Client: The target is a polyketide cyclase from Streptomyces: MLGNHLAALNSGEADRIAADYAEDAIVVLPGKVVAGQEAIRDAFAENGAALPGARYATLSVTESSDLLLLEWQMDAHSVSVTDGIDTFLIYEGLIHRQTSRFTPVER

The starting binder is a nanobody: EVQLVESGGGLVQAGGSLRLSCAASGRLSSIYGIGWFRQAPGKERTFVARINWSDGSTYYADSVKGRFTISRDNAKNTVYLQMNSLKPEDTAIYYCAALEIPLYGLVYRYWGQGTQVTVSS

Co-folded model of the target and the binder:
Amino acid sequence: MLGNHLAALNSGEADRIAADYAEDAIVVLPGKVVAGQEAIRDAFAENGAALPGARYATLSVTESSDLLLLEWQMDAHSVSVTDGIDTFLIYEGLIHRQTSRFTPVER
Amino acid sequence: EVQLVESGGGLVQAGGSLRLSCAASGRLSSIYGIGWFRQAPGKERTFVARINWSDGSTYYADSVKGRFTISRDNAKNTVYLQMNSLKPEDTAIYYCAALEIPLYGLVYRYWGQGTQVTVSS
């Protein structure tokens, strides 16, 4: 399930990425909430347009029951992330709740 | 939806100081932070500094660490770049830009017009 999500992220295809989310899923970032599958799709479309060719990689996965912690990194032409950390609540193969925090480093 | 206006650029001798201002208006609740970039003649635009809106955290390019300080005045929705110990290589057009984070990426979506800084030797 998470392996497919990272493959979807690396595809840059917003519809494919959004398909991993429940219709009423919520993503929380510092100071921001993205609520609903449509808003999530739109945010990923915007990410793909802004960071073409971004490459996401897993640093670690820790899982217990429906709770999953992902540590990740990303490289793009203008920016990188080395400290990404997300928590997911996953039910029936779909992401229902997610938090994310990372420090972008601009070039 | 967000407008940014820079001011404070000018001509200064090496070793001198300048303070740039970036006045922000519009829908500021969506902004993760405001950053400064610079573009020297014939060069790509490069990052200088960022201040995060929620917690005031600051980040600097290595080339300006210890010499430049980014700060903000929330009452005026204005971000400042205090530039000390200026060098001729700091000569550039300086732009402020508003950062949004749609999800995983970052997008500097709104940009000011730029203000020229010229450092003479």
């Amino acid at each position: 399930m998470l392996g497919n999500h990272l493959a979807a992220l690396n595809s840059g295809e917003a519809d494919r990425i959004a398909a991993d989310y429940a219709e009423d899923a919520i993503v929380v970032l510092p100071g921001k909430v993205v609520a609903g599958q449509e808003a999530i799709r739109d945010a990923f479309a915007e990410n793909g347009a802004a960071l073409p060719g971004a490459r996401y990689a897993t640093l670690s996965v820790t899982e217990s029951s429906d709770l999953l912690l992902l540590e990740w990194q990303m490289d793009a032409h203008s920016v990188s992330v080395t400290d990404g950390i997300d928590t997911f609540l996953i039910y029936e193969g779909l992401i229902h709740r997610q938090t994310s925090r990372f420090t972008p480093v601009e070039r | 939806e967000v407008q940014l206006v820079e001011s404070g650029g000018g001509l200064v001798q090496a070793g001198g100081s300048l303070r740039l201002s970036c006045a922000a208006s519009g829908r500021l609740s969506s902004i993760y932070g405001i950053g400064w970039f610079r573009q020297a003649p014939g060069k790509e635009r490069t990052f200088v500094a960022r201040i995060n809106w929620s917690d005031g955290s600051t980040y600097y390019a290595d080339s300006v660490k210890g010499r430049f300080t980014i700060s903000r005045d929330n009452a005026k929705n204005t971000v400042y770049l205090q530039m000390n110990s200026l060098k001729p290589e700091d000569t550039a057009i300086y732009y402020c830009a508003a950062l949004e984070i749609p999800l995983y990426g970052l997008v500097y979506r709104y940009w000011g017009q730029g203000t020229q800084v010229t450092v003479s030797s």

How does it sit?

Consultant: Every structure and shift in binding here is computed, with none measured. Numbering runs sequentially along each chain, without an antibody scheme.

The binder's CDR3 loop makes most of the contacts. Its Leu103 lies against target Val27, Ala43 and Phe44, and its Tyr104 reaches in among target Leu9, Phe44, Tyr56 and Trp72. Elsewhere, target Glu106 forms a salt bridge with binder Arg50 and a hydrogen bond with binder Tyr108.

Client: What does P102V in CDR3 do?

Consultant: It is predicted to improve binding greatly and becomes the running best. Proline rests on target Ala43 and Glu46, while valine meets Asn47 in the same helix. Binder Tyr104 also gains a backbone hydrogen bond to target Tyr56. Removing proline's ring may free the loop to settle differently.

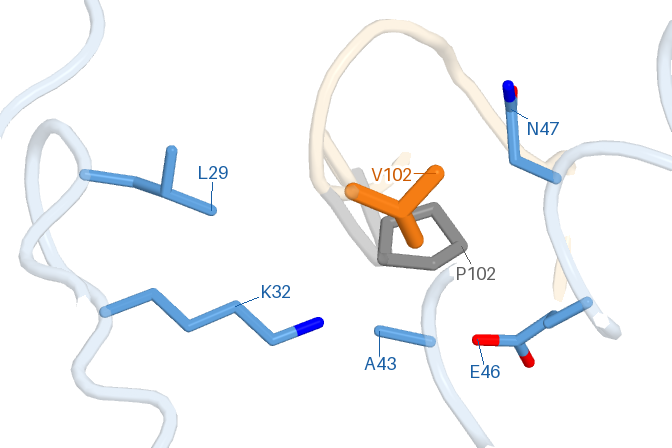
P102V near target Ala43, Glu46 and Asn47, with the old side chain gray, the new one orange and target residues blue. In every panel, a dashed line is a polar contact in that particular model; the text counts only contacts that most of the models share.

Client: And Y104H/V107K, in the same loop?

Consultant: The predicted effect is strongly negative. In the running best, binder Tyr104 hydrogen-bonds to target His5, Asp86 and Gln98, and binder Val107 touches target Glu46. The candidate cannot be placed reliably, so its new contacts are unknown.

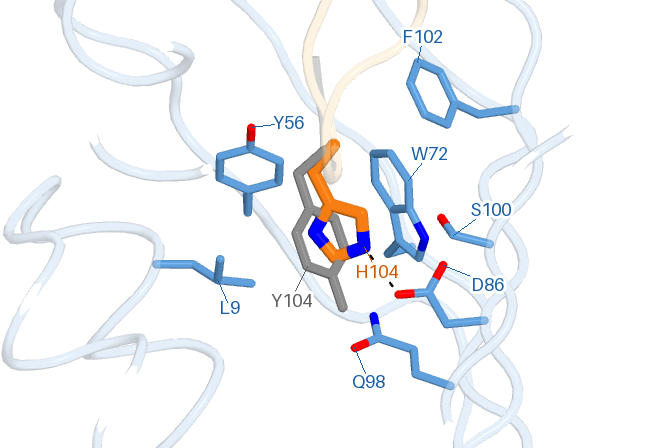
Y104H with target Tyr56, Trp72, Asp86 and Gln98.

Client: What about S54A/V107K?

Consultant: Predicted binding is essentially unchanged, so the running best stays. Neither serine nor alanine at CDR2 position 54 keeps steady contact with the target. Lysine retains valine's contact with target Glu46 and adds a salt bridge, but binder Ile101 loses its backbone hydrogen bond to target Lys32. These effects may cancel.

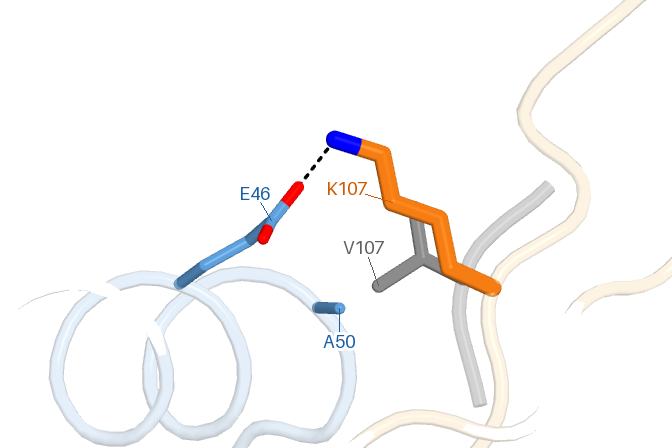
V107K beside target Glu46 and Ala50.

Client: How does Y104H fare alone?

Consultant: It underperforms in silico by a wide margin. Histidine stays against target Tyr56 and Trp72 and still bonds to Asp86, but loses tyrosine's hydrogen bonds to target His5 and Gln98 and its contact with Phe44. In this version of the loop, the smaller ring seems to fit the pocket less well.

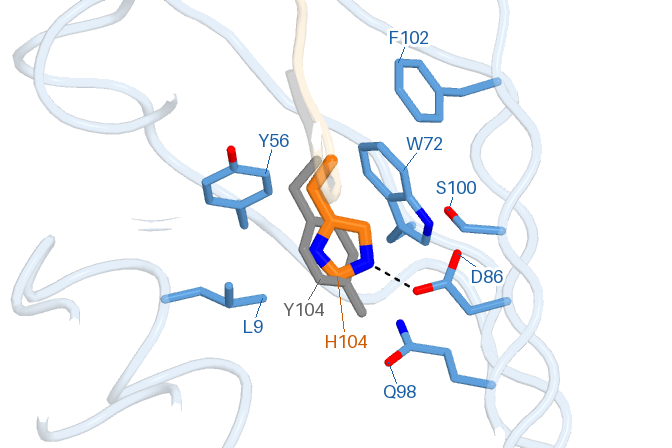
Y104H among target Leu9, Tyr56, Trp72 and Asp86.

Client: And L99A/Y104H/V107K?

Consultant: This is predicted to improve binding, and all three changes enter the running best. Histidine trades tyrosine's side-chain hydrogen bonds for ones to target Asn47 and Tyr56, while binder residue 107 moves from target Glu46 to Ala50.

Only L99A separates this candidate from Y104H/V107K, so it makes the difference in that setting. Yet neither leucine nor alanine there steadily touches the target. I infer an indirect effect, perhaps on the shape of CDR3.

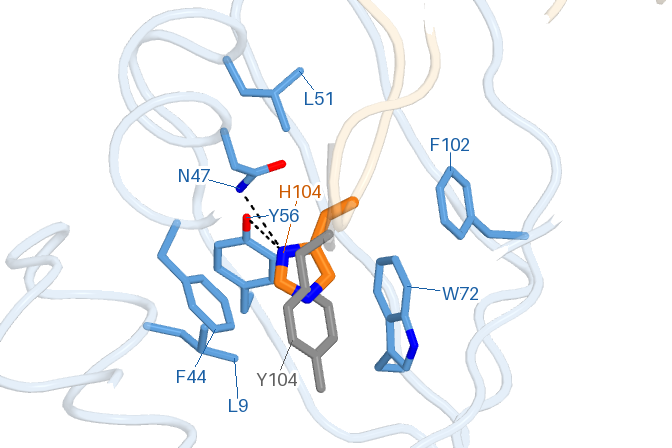
Y104H with target Phe44, Asn47, Tyr56 and Trp72.

Client: What happens with L103R?

Consultant: It is predicted to destabilize the complex severely. Leucine lies against target Leu29, Ala43, Phe44 and Asn47, whereas the arginine candidate finds no dependable position. That largely nonpolar patch probably cannot repay the cost of taking a charge out of water.

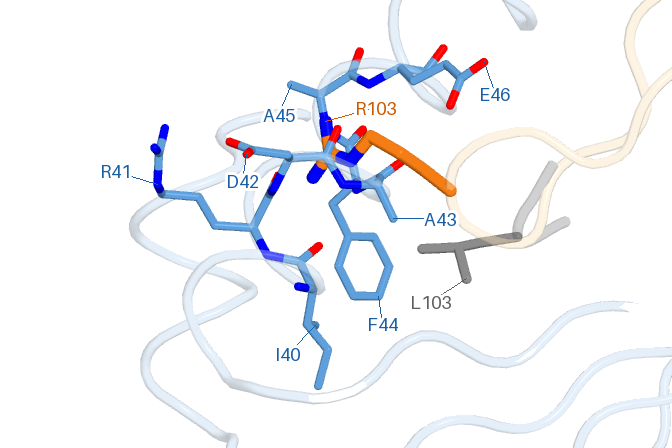
L103R overlaid on the earlier design's pose, near target Ile40, Ala43 and Phe44.

Client: How about D55K, in CDR2?

Consultant: The predicted effect is negative. Aspartate has no lasting target contact, but lysine brings a positive charge close to target Arg101, so repulsion is plausible. Binder Val102 also loses touch with target Leu51.

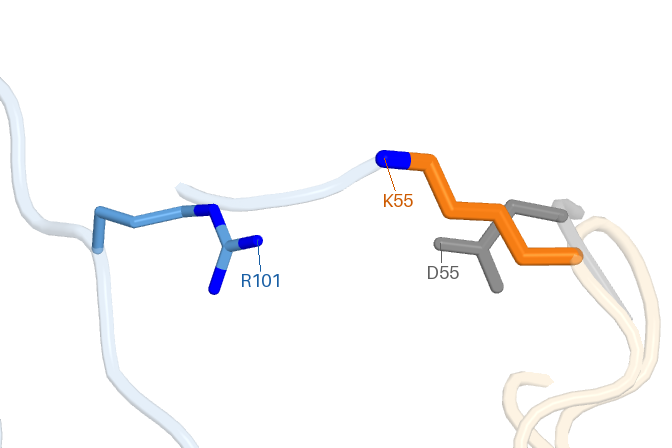
D55K beside target Arg101.

Client: What of L103F/L106A/Y108S?

Consultant: Together they are predicted to impair binding greatly, and no trustworthy arrangement emerges. In the running best, binder Leu103 occupies the nonpolar patch, binder Leu106 covers target Pro104 and Glu106, and binder Tyr108 bonds to that glutamate. Shortening the latter two could remove useful surface, but their effects are not separated.

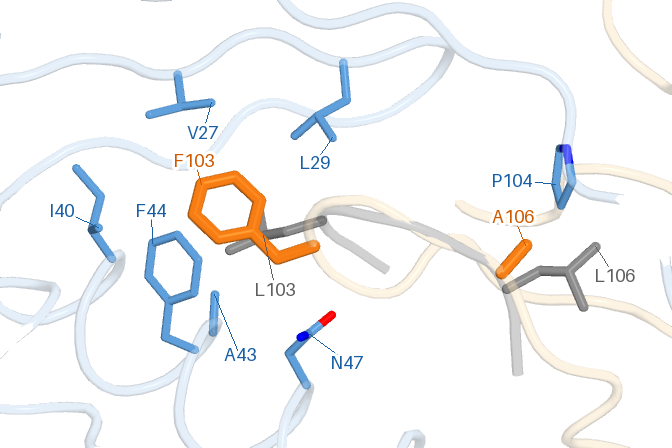
L103F and L106A with target Leu29, Phe44 and Pro104.

Client: And Y32M, in CDR1?

Consultant: It underperforms the running best in silico. Both side chains touch target Pro104, but binder Ile101 loses contact with target Leu29, and binder Leu106 with target Glu106. A flat aromatic ring may seat against proline, and support the neighboring loop, better than flexible methionine.

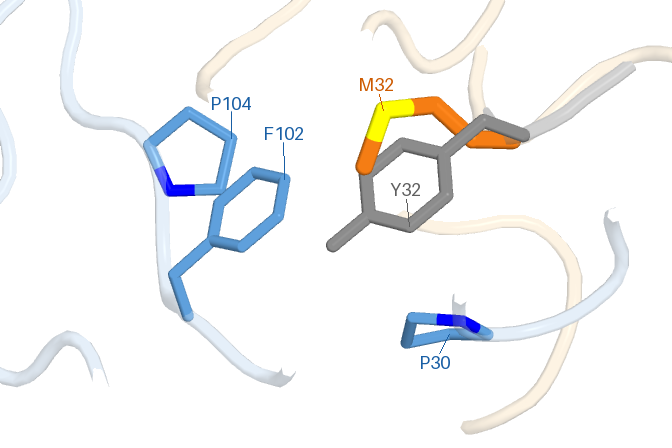
Y32M near target Pro30, Phe102 and Pro104.

Client: What does V102S/Y108N give?

Consultant: A strongly negative predicted effect. Valine spans target Glu46, Asn47, Ala50 and Leu51, while serine meets only Asn47, forming a hydrogen bond as binder His104 loses its own bonds to that residue. Asparagine keeps tyrosine's hydrogen bond to target Glu106 without the ring's packing. Polar contacts apparently fail to replace the lost surface, though either change could dominate.

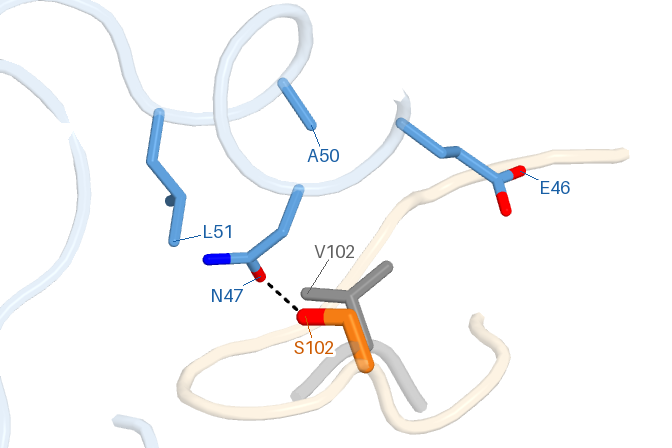
V102S with target Glu46, Asn47, Ala50 and Leu51.

Client: How does H104T/L106I compare?

Consultant: It is predicted to stabilize the complex, and both changes join the running best. Threonine preserves the hydrogen bonds to target Asn47 and Tyr56 and still touches Trp72, while giving up target Leu9 and Phe44. Isoleucine meets target Pro104 and Glu106, just as leucine does.

The contacts do not explain the gain. Both new residues branch close to the backbone and might steady the loop, but neither can take the credit alone.

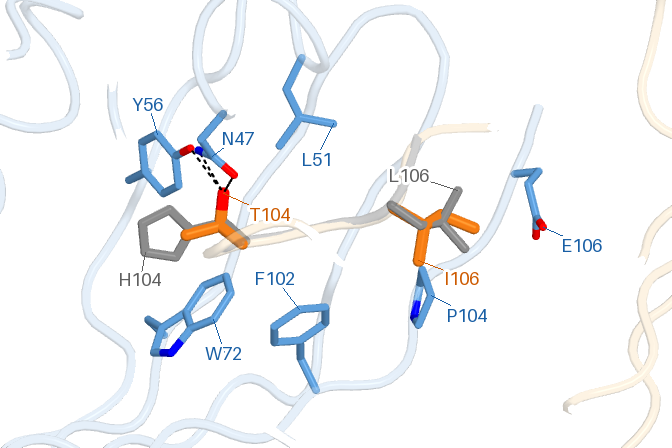
H104T and L106I with target Asn47, Tyr56, Trp72, Pro104 and Glu106.

Client: What about L103F by itself?

Consultant: The predicted effect is about neutral, and leucine stays. Phenylalanine keeps leucine's contacts and extends to target Val27, Val34 and Ile40. However, binder Ile101 loses its contact with target Leu29 and its backbone bond to target Lys32. The patch seems to accept a larger hydrophobic group without net benefit.

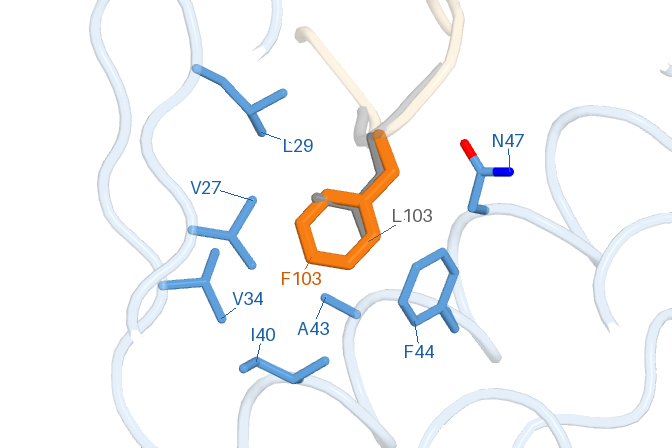
L103F among target Val27, Leu29, Val34, Ile40 and Phe44.

Client: And R50H/L103Y/T104V?

Consultant: That candidate underperforms badly in silico, and its placement is uncertain. Mostly neutral histidine is unlikely to preserve arginine's salt bridge to target Glu106. Tyrosine adds a hydroxyl where leucine meets the nonpolar patch, and valine lacks threonine's hydroxyl for bonding to target Asn47 and Tyr56. Any of these could contribute.

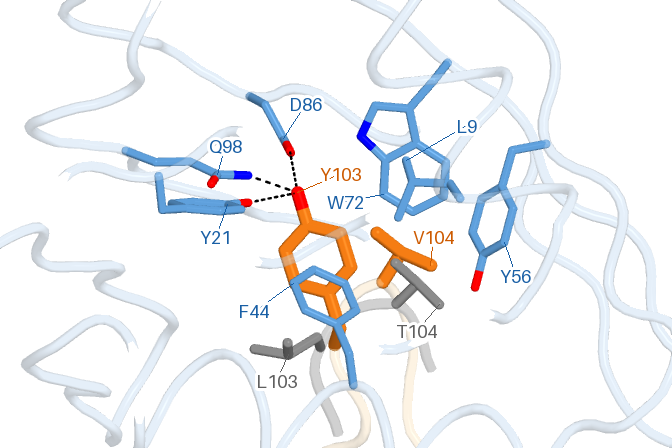
L103Y and T104V with target Phe44, Tyr56 and Trp72.

Client: What comes of I101P/Y108L?

Consultant: It is predicted to impair binding severely, leaving no reliable view of the new contacts. Isoleucine lies against target Leu29, Lys32 and Phe102, with a backbone hydrogen bond to that lysine. Proline restricts the backbone and lacks an amide hydrogen, which could disturb this arrangement. Leucine, meanwhile, cannot reproduce tyrosine's side-chain bond to target Glu106.

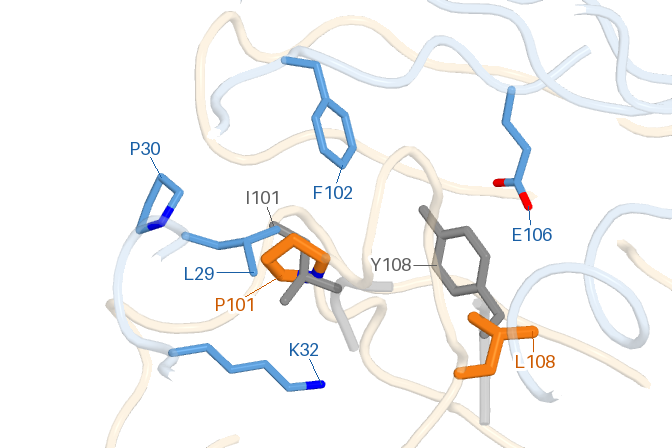
I101P and Y108L with target Leu29, Lys32, Phe102 and Glu106.

Client: How about R50H/Y59H/I106V?

Consultant: These changes are predicted to destabilize the complex. In CDR2, His50 hydrogen-bonds to target Glu106 but loses arginine's salt bridge and its bond to the backbone of target Pro104. Binder residue 59 shifts from target Thr103 to Val105 and also bonds to target Glu106. The shorter valine keeps target Pro104 but no longer reaches the glutamate. The new hydrogen bonds may be poor compensation for the lost charge pairing and packing.

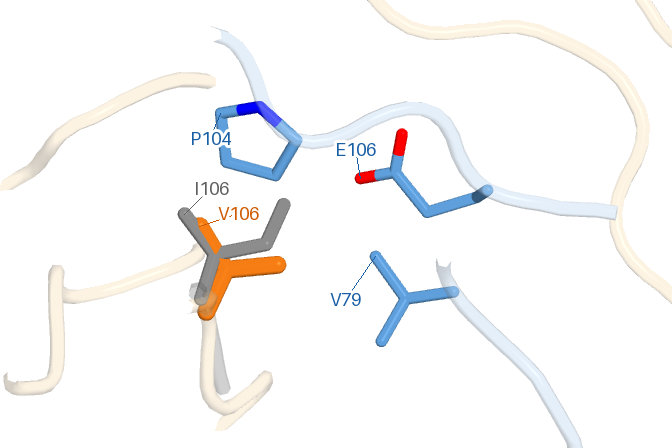
I106V near target Val79, Pro104 and Glu106.

Client: And Y32D/L103K?

Consultant: The predicted effect is large and negative, with no settled binding position. Aspartate replaces the ring resting on target Pro104, and lysine replaces the leucine beside target Leu29 and Phe44. Both introduce charge at nonpolar contacts, which is a likely cost.

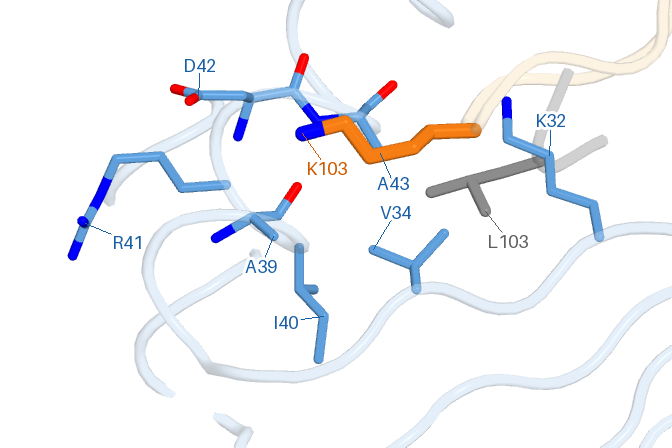
L103K overlaid on the earlier design's pose, near target Lys32, Val34, Ile40 and Ala43.

Client: What does V102F/G105A/Y108F do?

Consultant: It is predicted to destabilize the complex greatly, and its geometry is unresolved. Phenylalanine may be too bulky for valine's place against the target helix. Binder Gly105 only grazes target Asn47, Leu51 and Phe102, but alanine could crowd them or strain the loop. Y108F removes the hydroxyl available to target Glu106. These possibilities cannot be told apart.

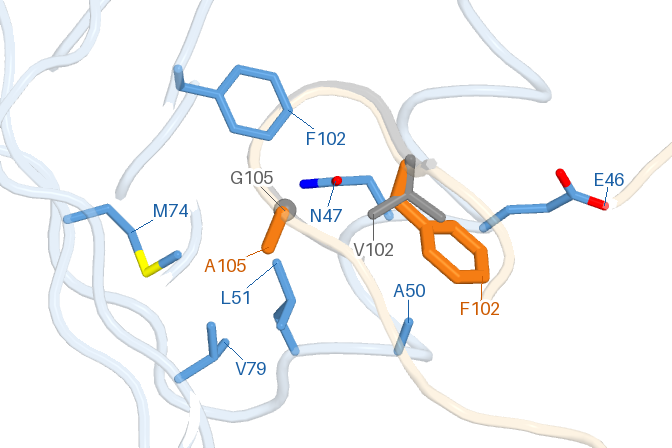
V102F and G105A with target Asn47, Ala50, Leu51 and Phe102.

Client: And L103R/Y108K?

Consultant: It heavily underperforms in silico, with no credible placement. Arginine puts charge where leucine meets the nonpolar patch. Lysine might in principle pair with target Glu106, but it gives up the tyrosine ring lying against that residue. The outcome resembles L103R alone, so it says little about Y108K.

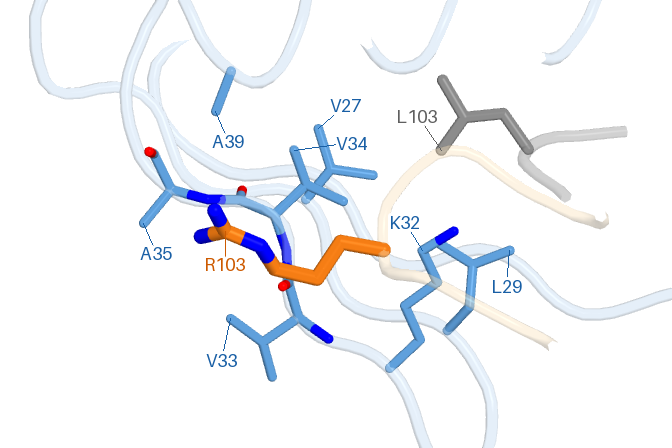
L103R overlaid on the earlier design's pose, near target Val27, Leu29, Lys32 and Val34.

Client: Which design is best overall?

Consultant: The one carrying L99A/P102V/Y104T/L106I/V107K. It is predicted to bind far better than the start, with a confidently modelled interface.

Its sequence is: EVQLVESGGGLVQAGGSLRLSCAASGRLSSIYGIGWFRQAPGKERTFVARINWSDGSTYYADSVKGRFTISRDNAKNTVYLQMNSLKPEDTAIYYCAAAEIVLTGIKYRYWGQGTQVTVSS

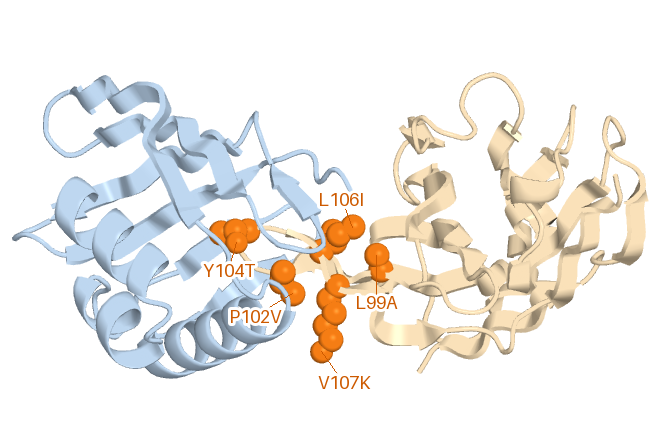
The whole final complex, with the target pale blue, the binder pale orange and side chains that differ from the start as orange spheres.

Client: What does this target want from a binder?

Consultant: The predictions favor a mostly hydrophobic CDR3 with well-placed hydrogen bonds. Binder Ile101 meets target Leu29 and Lys32, binder Val102 lies along the helix, and binder position 103 suits leucine or phenylalanine against target Phe44. At binder position 104, they favor a polar side chain that bonds to target Asn47 and Tyr56, with threonine in the best design. That preference appears alongside binder Ala99, so residues without target contacts deserve attention too.

Around target Pro104 and Glu106, they favor the binder's aromatic Tyr32, positively charged Arg50, aliphatic Ile106 or Leu106, and Tyr108 with both ring and hydroxyl.

They argue against positive charge at binder position 103 or near target Arg101, and against proline at binder position 102. Combinations that trade packing or the target Glu106 salt bridge for small polar contacts also fare poorly, although the share of each change is uncertain.